Designing a nanobody against a single-stranded DNA-binding protein

Target, a single-stranded DNA-binding protein from Actinomycetota: MRLHGRWQGALERELPSGDRLVTARVVVARPEGGVDALDCAVWPPGLRRRVLAWADGTQVEVAGSLRRRFFRTPAGAASRYEVQVQQIRRAPGPRGRRAATS

Starting nanobody: QVQLQESGGGLVQAGGSLRLSCAASGRTSIIAFMGWFRQAPGKEREFVAAIHWSGGDTYDADSVKGRFAISRDNAKNTVYLQMNSLKPEDTAVYYCAASEDEDWTSDTDPNTYWGQGTQVTVSS

Predicted starting complex, target first:
Amino acid sequence: MRLHGRWQGALERELPSGDRLVTARVVVARPEGGVDALDCAVWPPGLRRRVLAWADGTQVEVAGSLRRRFFRTPAGAASRYEVQVQQIRRAPGPRGRRAATS
Amino acid sequence: QVQLQESGGGLVQAGGSLRLSCAASGRTSIIAFMGWFRQAPGKEREFVAAIHWSGGDTYDADSVKGRFAISRDNAKNTVYLQMNSLKPEDTAVYYCAASEDEDWTSDTDPNTYWGQGTQVTVSS
């Protein structure tokens, strides 16, 4: 899947195994109005370092695989969807370049 | 390696509202879930609500569904429990908890960190 939106809430996580990832959301505007927030997971070390340098609200293009993860909670069994990020890059914001006379 | 500090407890009239806060500090990168448990006198500690730390999905006990809402502020490493339509049966010590494990099944899981608790008392 491919997404274009605003990168938000990046957090580095450390698993009990010692493995690391970055979790974040991509906020995607709907054509009809409103937004969708899609959870993203970034595992490769190079990509992790790259995305951790980006400010909240950075426009991005994301390519990845949608995964449903299952786990247990005190309220019972649960699942969540996340995009496992394969490629990600910054993209031009809504105004693209500043209004320097083109 | 995680310290939890609760605040916001107190005395409130039935039908009232209260907001609990829990600030996490230390090695917060290991947190997978945060949540709230409560213990009334003479009862076992019971689950109230949990939030997936990075994803924001929430899970509520049936006894509080529709009345309590858990939320998170990423910038402050803080979770909140908004308690509305309070009943005398909600009177308890409320404990903040955090788990390193996404498979967090009970309050006896060894990968769980606990706050000291804050008293909530609901008068009729």

The site was mostly strand surface, rich in arginine. The binder's CDR1 lay along target R13 and E14, CDR2 faced T23, D39, F71 and R80, and CDR3 ran beside R69 to P74. Residues are numbered sequentially along each chain, not by an antibody scheme.

All structures and outcomes here were computed, and no affinity was measured. Each variant was built on and compared with the reference, the best design up to that point.

Variant 1. R27Q replaced a CDR1 arginine that formed a salt bridge with target E14. Predicted binding was weaker, and the variant could not be placed reliably. Glutamine can hydrogen-bond but has no charge, so losing the ion pair was the likely cost.

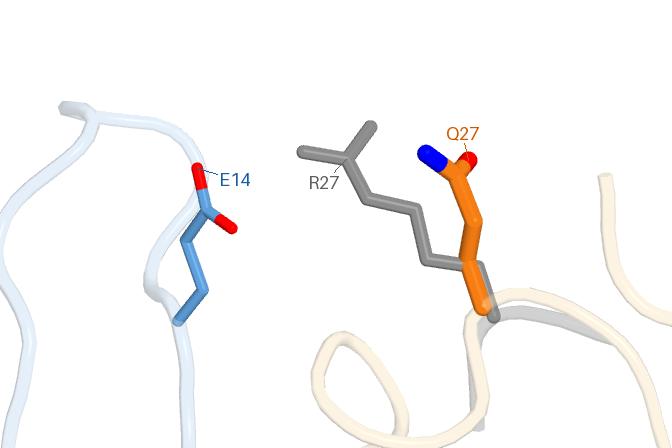
R27Q beside target E14, with the old side chain gray, the new one orange and target residues blue. These views use one predicted model apiece and draw its polar contacts as dashes; a bond that most other predictions lack is treated as absent in the text.

Variant 2. I30D, I31Q and F33Q made CDR1 more polar. I30 had rested against target E14, I31's backbone had hydrogen-bonded to R13, and F33 had contacted F71 and T73. Predicted binding weakened, leaving no dependable model. An acid beside E14 and the loss of an aromatic ring were both plausible causes.

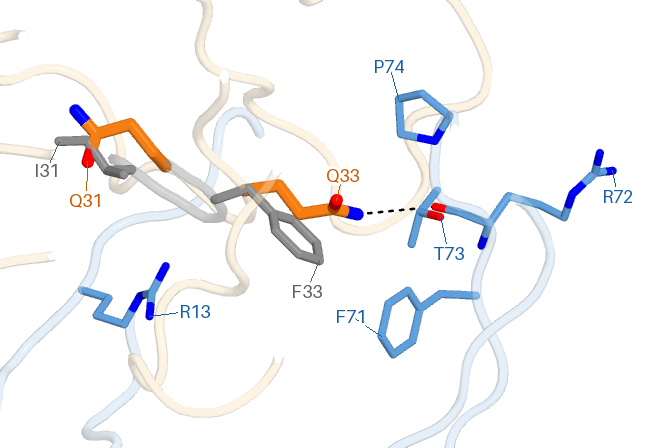
F33Q and I31Q with target R13 and F71 to P74.

Variant 3. I30V, S54T and D103A touched all three CDRs. I30 had contacted target E14 and S54 had contacted T23, while D103 lay against F71 and hydrogen-bonded to R72's backbone. Predicted binding was much weaker, and the pose uncertain. Alanine cannot make that hydrogen bond, but the three swaps' effects could not be separated.

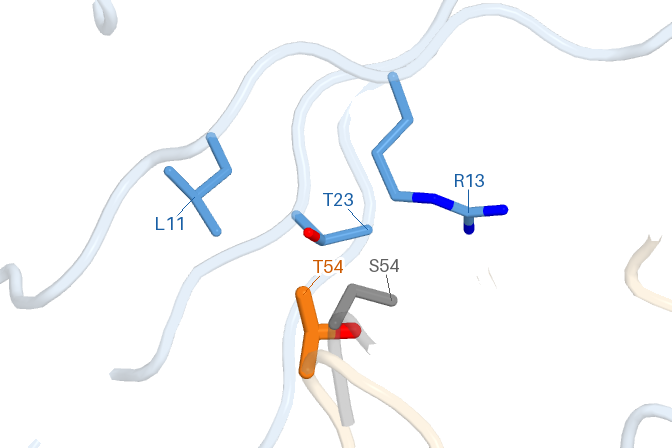
S54T with target L11, R13 and T23.

Variant 4. S29N, D57S and W104F came together. S29's backbone had hydrogen-bonded to target R13 and E14. D57 had paired with R80, close to the like-charged D39, and W104 had bonded backbone to backbone with R72 while covering P74. Predicted binding fell sharply, with no trustworthy pose. The missing charge or the smaller ring may have contributed.

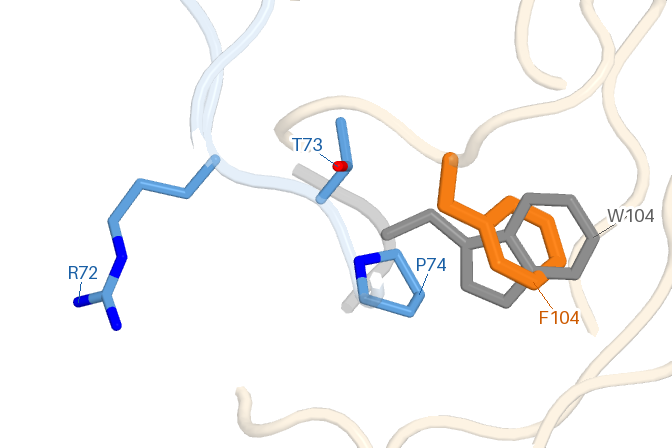
W104F with target R72, T73 and P74.

Variant 5. H52Y enlarged a CDR2 residue that sat against target F71 and R80. Predicted binding was stronger, and this became the reference. Y52 stayed against R80 and hydrogen-bonded to R69. Binder S54 also gained a hydrogen bond to T23, and E102 a salt bridge with R13. A larger ring with a polar tip probably suited the surrounding arginines.

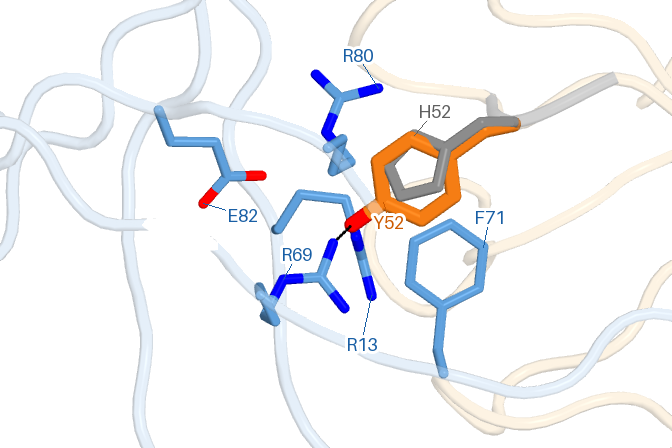
H52Y with target R13, R69, F71, R80 and E82.

Variant 6. I30T, Y52F and S106G changed residues that had respectively contacted target E14, engaged R69 and R80, and grazed P74. The combination gave weaker predicted binding. T30 and G106 kept their predecessors' contacts, while F52 kept R80 but could not hydrogen-bond to R69. Binder F37 reached P74, but S29, F33 and Y59 each lost a contact. The missing hydroxyl was a suspect, though not tested alone.

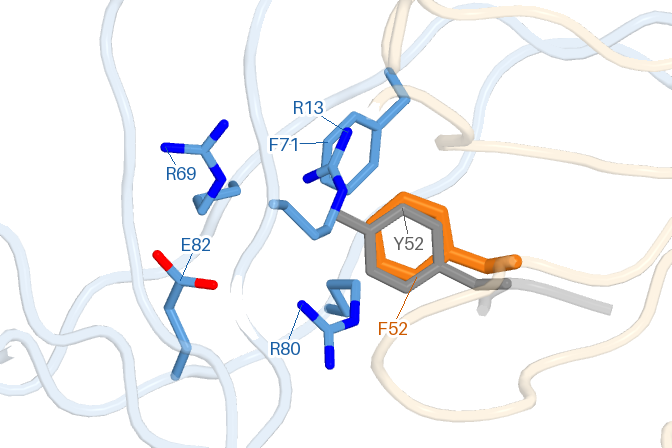
Y52F with target R13, R69, F71, R80 and E82.

Variant 7. D103N neutralized the CDR3 residue that touched target F71 and hydrogen-bonded to R72's backbone. Predicted binding declined. N103 kept both contacts and binder G55's backbone gained a bond to R25, but S29 lost R13 and Y59 lost F71. Since the two side chains have similar shapes, the negative charge probably mattered on this basic surface.

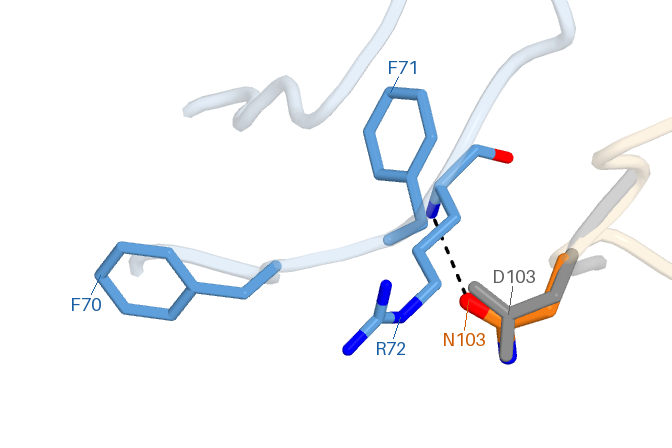
D103N with target F70, F71 and R72.

Variant 8. I30T alone changed the residue resting against target E14. Predicted binding was about the same, and the reference stayed. T30 only brushed R13 and E14. Binder S54 gained a hydrogen bond to R13 as S29 lost one, and F37 reached P74. Isoleucine's hydrophobic bulk seemed dispensable here.

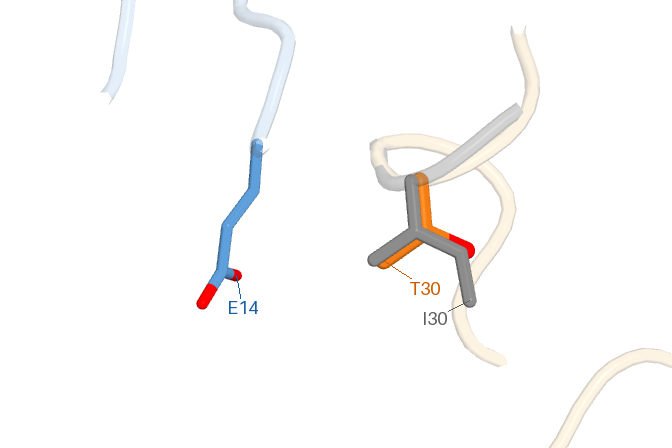
I30T beside target E14.

Variant 9. Y59S removed a CDR2 ring that lay across target F71, T73 and A78. Predicted binding was far weaker, and no convincing complex emerged. Serine keeps a hydroxyl but is too short to cover those residues, so the ring's broad contact was probably important.

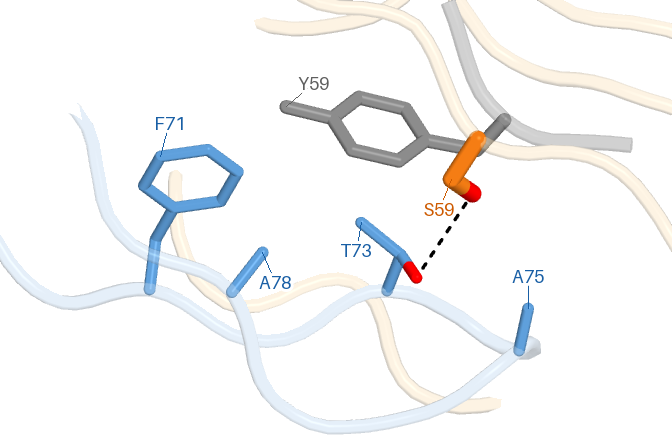
Y59S with target F71, T73, A75 and A78.

Variant 10. T105L altered a CDR3 residue nestled against target R72. A large drop in predicted binding followed, without a reliable pose. Leucine is bulkier and lacks threonine's hydroxyl and beta branch, so it may have crowded R72 or changed the loop's shape.

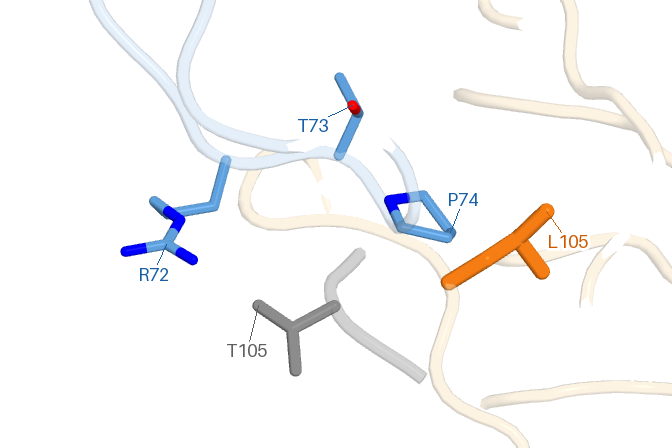
T105L, overlaid on the reference pose, with target R72, T73 and P74.

Variant 11. I30T, G55Y and S106G were combined. I30 had contacted target E14, while G55 had only skimmed D39 and R80, and S106 had grazed P74. Predicted binding strengthened, and all three swaps entered the reference.

T30 and G106 kept the old contacts. Y55 lay against T23, D39, C40, R80 and E82, hydrogen-bonding to E82, to C40's backbone and, through its own backbone, to R25. Binder F37 reached P74 and S54 bonded to R13, while S29 lost R13 and Y52 lost R69. Tyrosine appeared to fill space that glycine left empty, but it was never tried alone, so the gain belonged to the set.

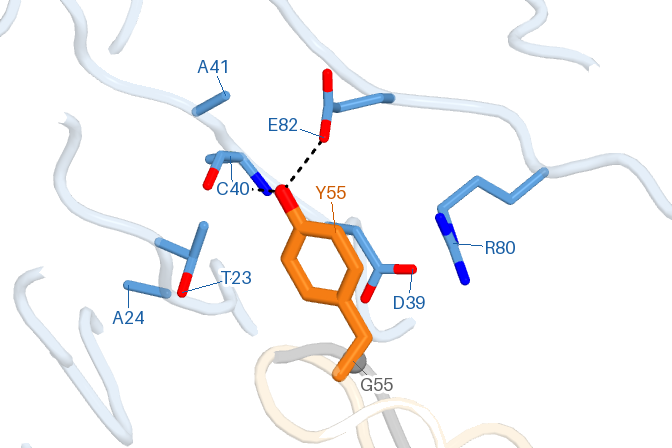
G55Y with target T23, A24, D39, C40, A41, R80 and E82.

Variant 12. A32S added a hydroxyl to a CDR1 residue just within reach of target R13. Predicted binding hardly moved, and the swap was not kept. S32 remained marginal, apparently finding no useful partner. Binder Y55 lost its packing against C40, and D103 a salt bridge with R72.

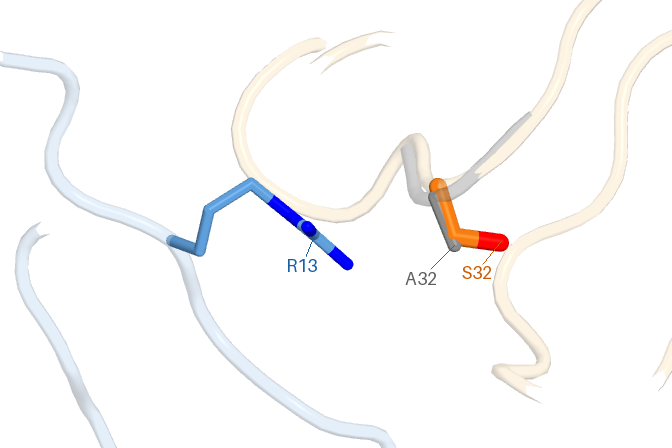
A32S near target R13.

Variant 13. D109S removed a charge from a CDR3 position with no consistent target contact. Predicted binding was stronger, making this the reference. S109 made no consistent contact either, and binder Y55 lost its packing against C40. The contacts did not explain the gain, though an effect on loop shape was possible.

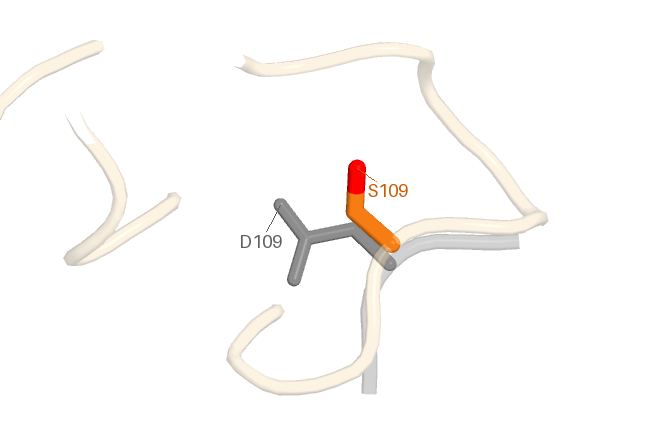
D109S, with no target residue close enough to be drawn.

Variant 14. Y52S shortened the CDR2 residue lying against target R80. This weakened predicted binding. S52 scarcely reached R80. Binder S54 and Y55 lost their hydrogen bonds to R13 and C40, and Y59 lost A78. The ring may have supported its neighbors as well as contacting the target, which a hydroxyl alone could not do.

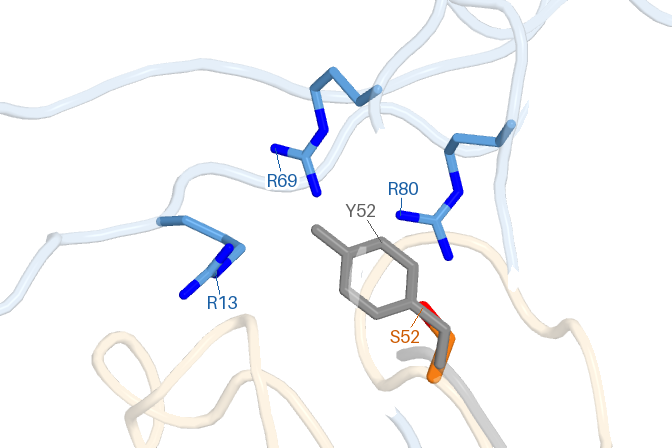
Y52S with target R13, R69 and R80.

Variant 15. T30K put a positive charge on the CDR1 residue touching target E14. Predicted binding was essentially unchanged, so T30 stayed. K30 rested against E14 without forming a salt bridge. Placing opposite charges side by side seemed insufficient here, perhaps because binder R27 already paired with E14.

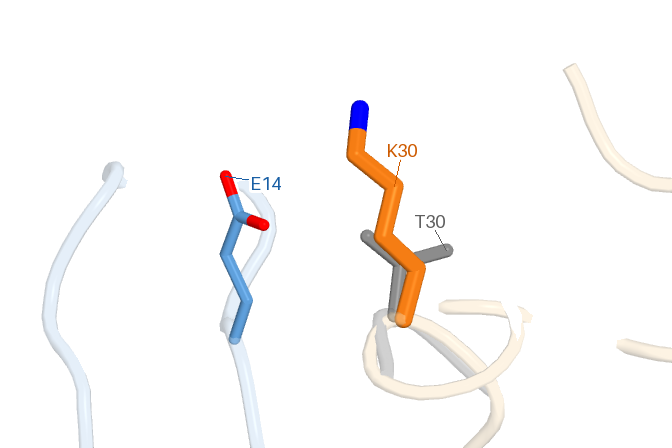
T30K beside target E14.

Variant 16. Y52Q exchanged the ring against target R80 for a flexible amide. Predicted binding came out weaker. Q52 touched F71 and hydrogen-bonded to R80, and binder D57 gained a salt bridge with R25. These additions apparently did not replace a broad aromatic face against the arginine.

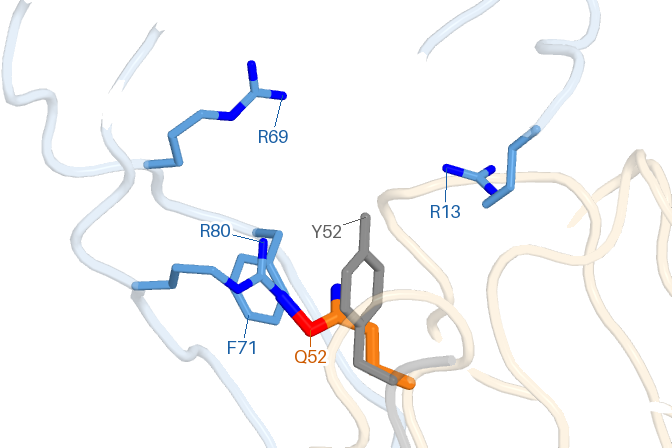
Y52Q with target R13, R69, F71 and R80.

Variant 17. E100P changed a CDR3 residue that only brushed target P16. Predicted binding held about level, and the reference was retained. P100 lightly touched R13 and P16, while binder E102 lost contact with L15. This peripheral position seemed to tolerate both the lost charge and a stiffer backbone.

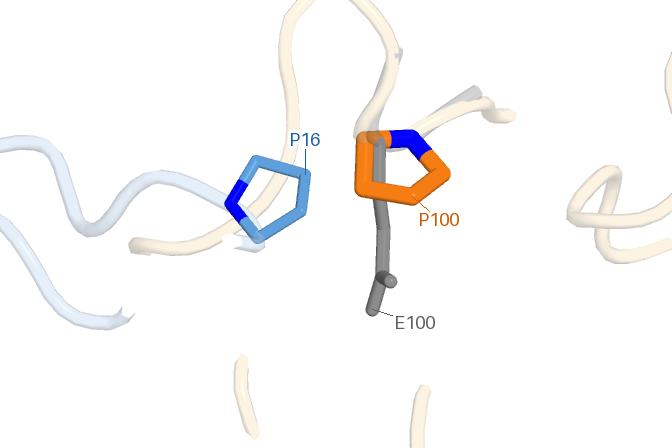
E100P near target P16.

The best design was variant 13, carrying I30T, H52Y, G55Y, S106G and D109S. Its predicted binding was much stronger than the starting nanobody's, and its interface was modelled with confidence.

Final sequence: QVQLQESGGGLVQAGGSLRLSCAASGRTSTIAFMGWFRQAPGKEREFVAAIYWSYGDTYDADSVKGRFAISRDNAKNTVYLQMNSLKPEDTAVYYCAASEDEDWTGDTSPNTYWGQGTQVTVSS

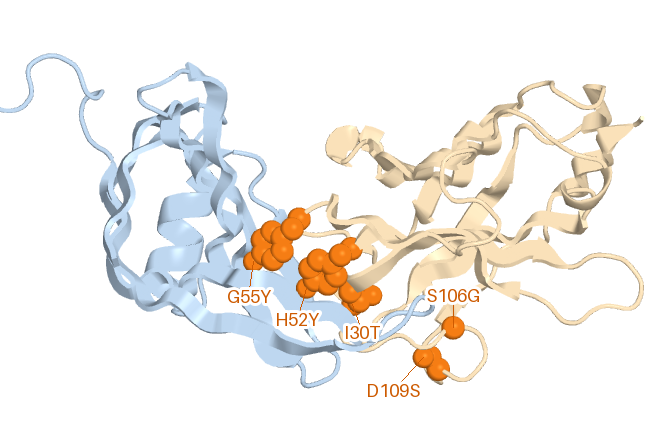
The final complex, with the target pale blue, the binder pale orange and side chains that differ from the start as orange spheres.

The predictions favored aromatic residues in the binder's CDR2: tyrosine at 52 against target R80, and at 59 across F71, T73 and A78. Tyrosine at 55, reaching from T23 to E82, belonged to a favored combination. They also favored arginine at binder 27 opposite E14, aspartate at 103 beside F71 and R72, and threonine at 105 against R72. Serine was preferred to aspartate at 109, for unclear reasons.

Binder F33, F37, F47 and W104 covered the target's F71 to A75 stretch, while D57 and E102 paired with its arginines, though none was tested alone. Binder positions 30, 32 and 100 tolerated the single swaps tried. The changes to avoid, by these predictions, were shrinking the rings at 52 or 59, neutralizing 27 or 103, putting leucine at 105, and making several CDR1 contact residues polar at once.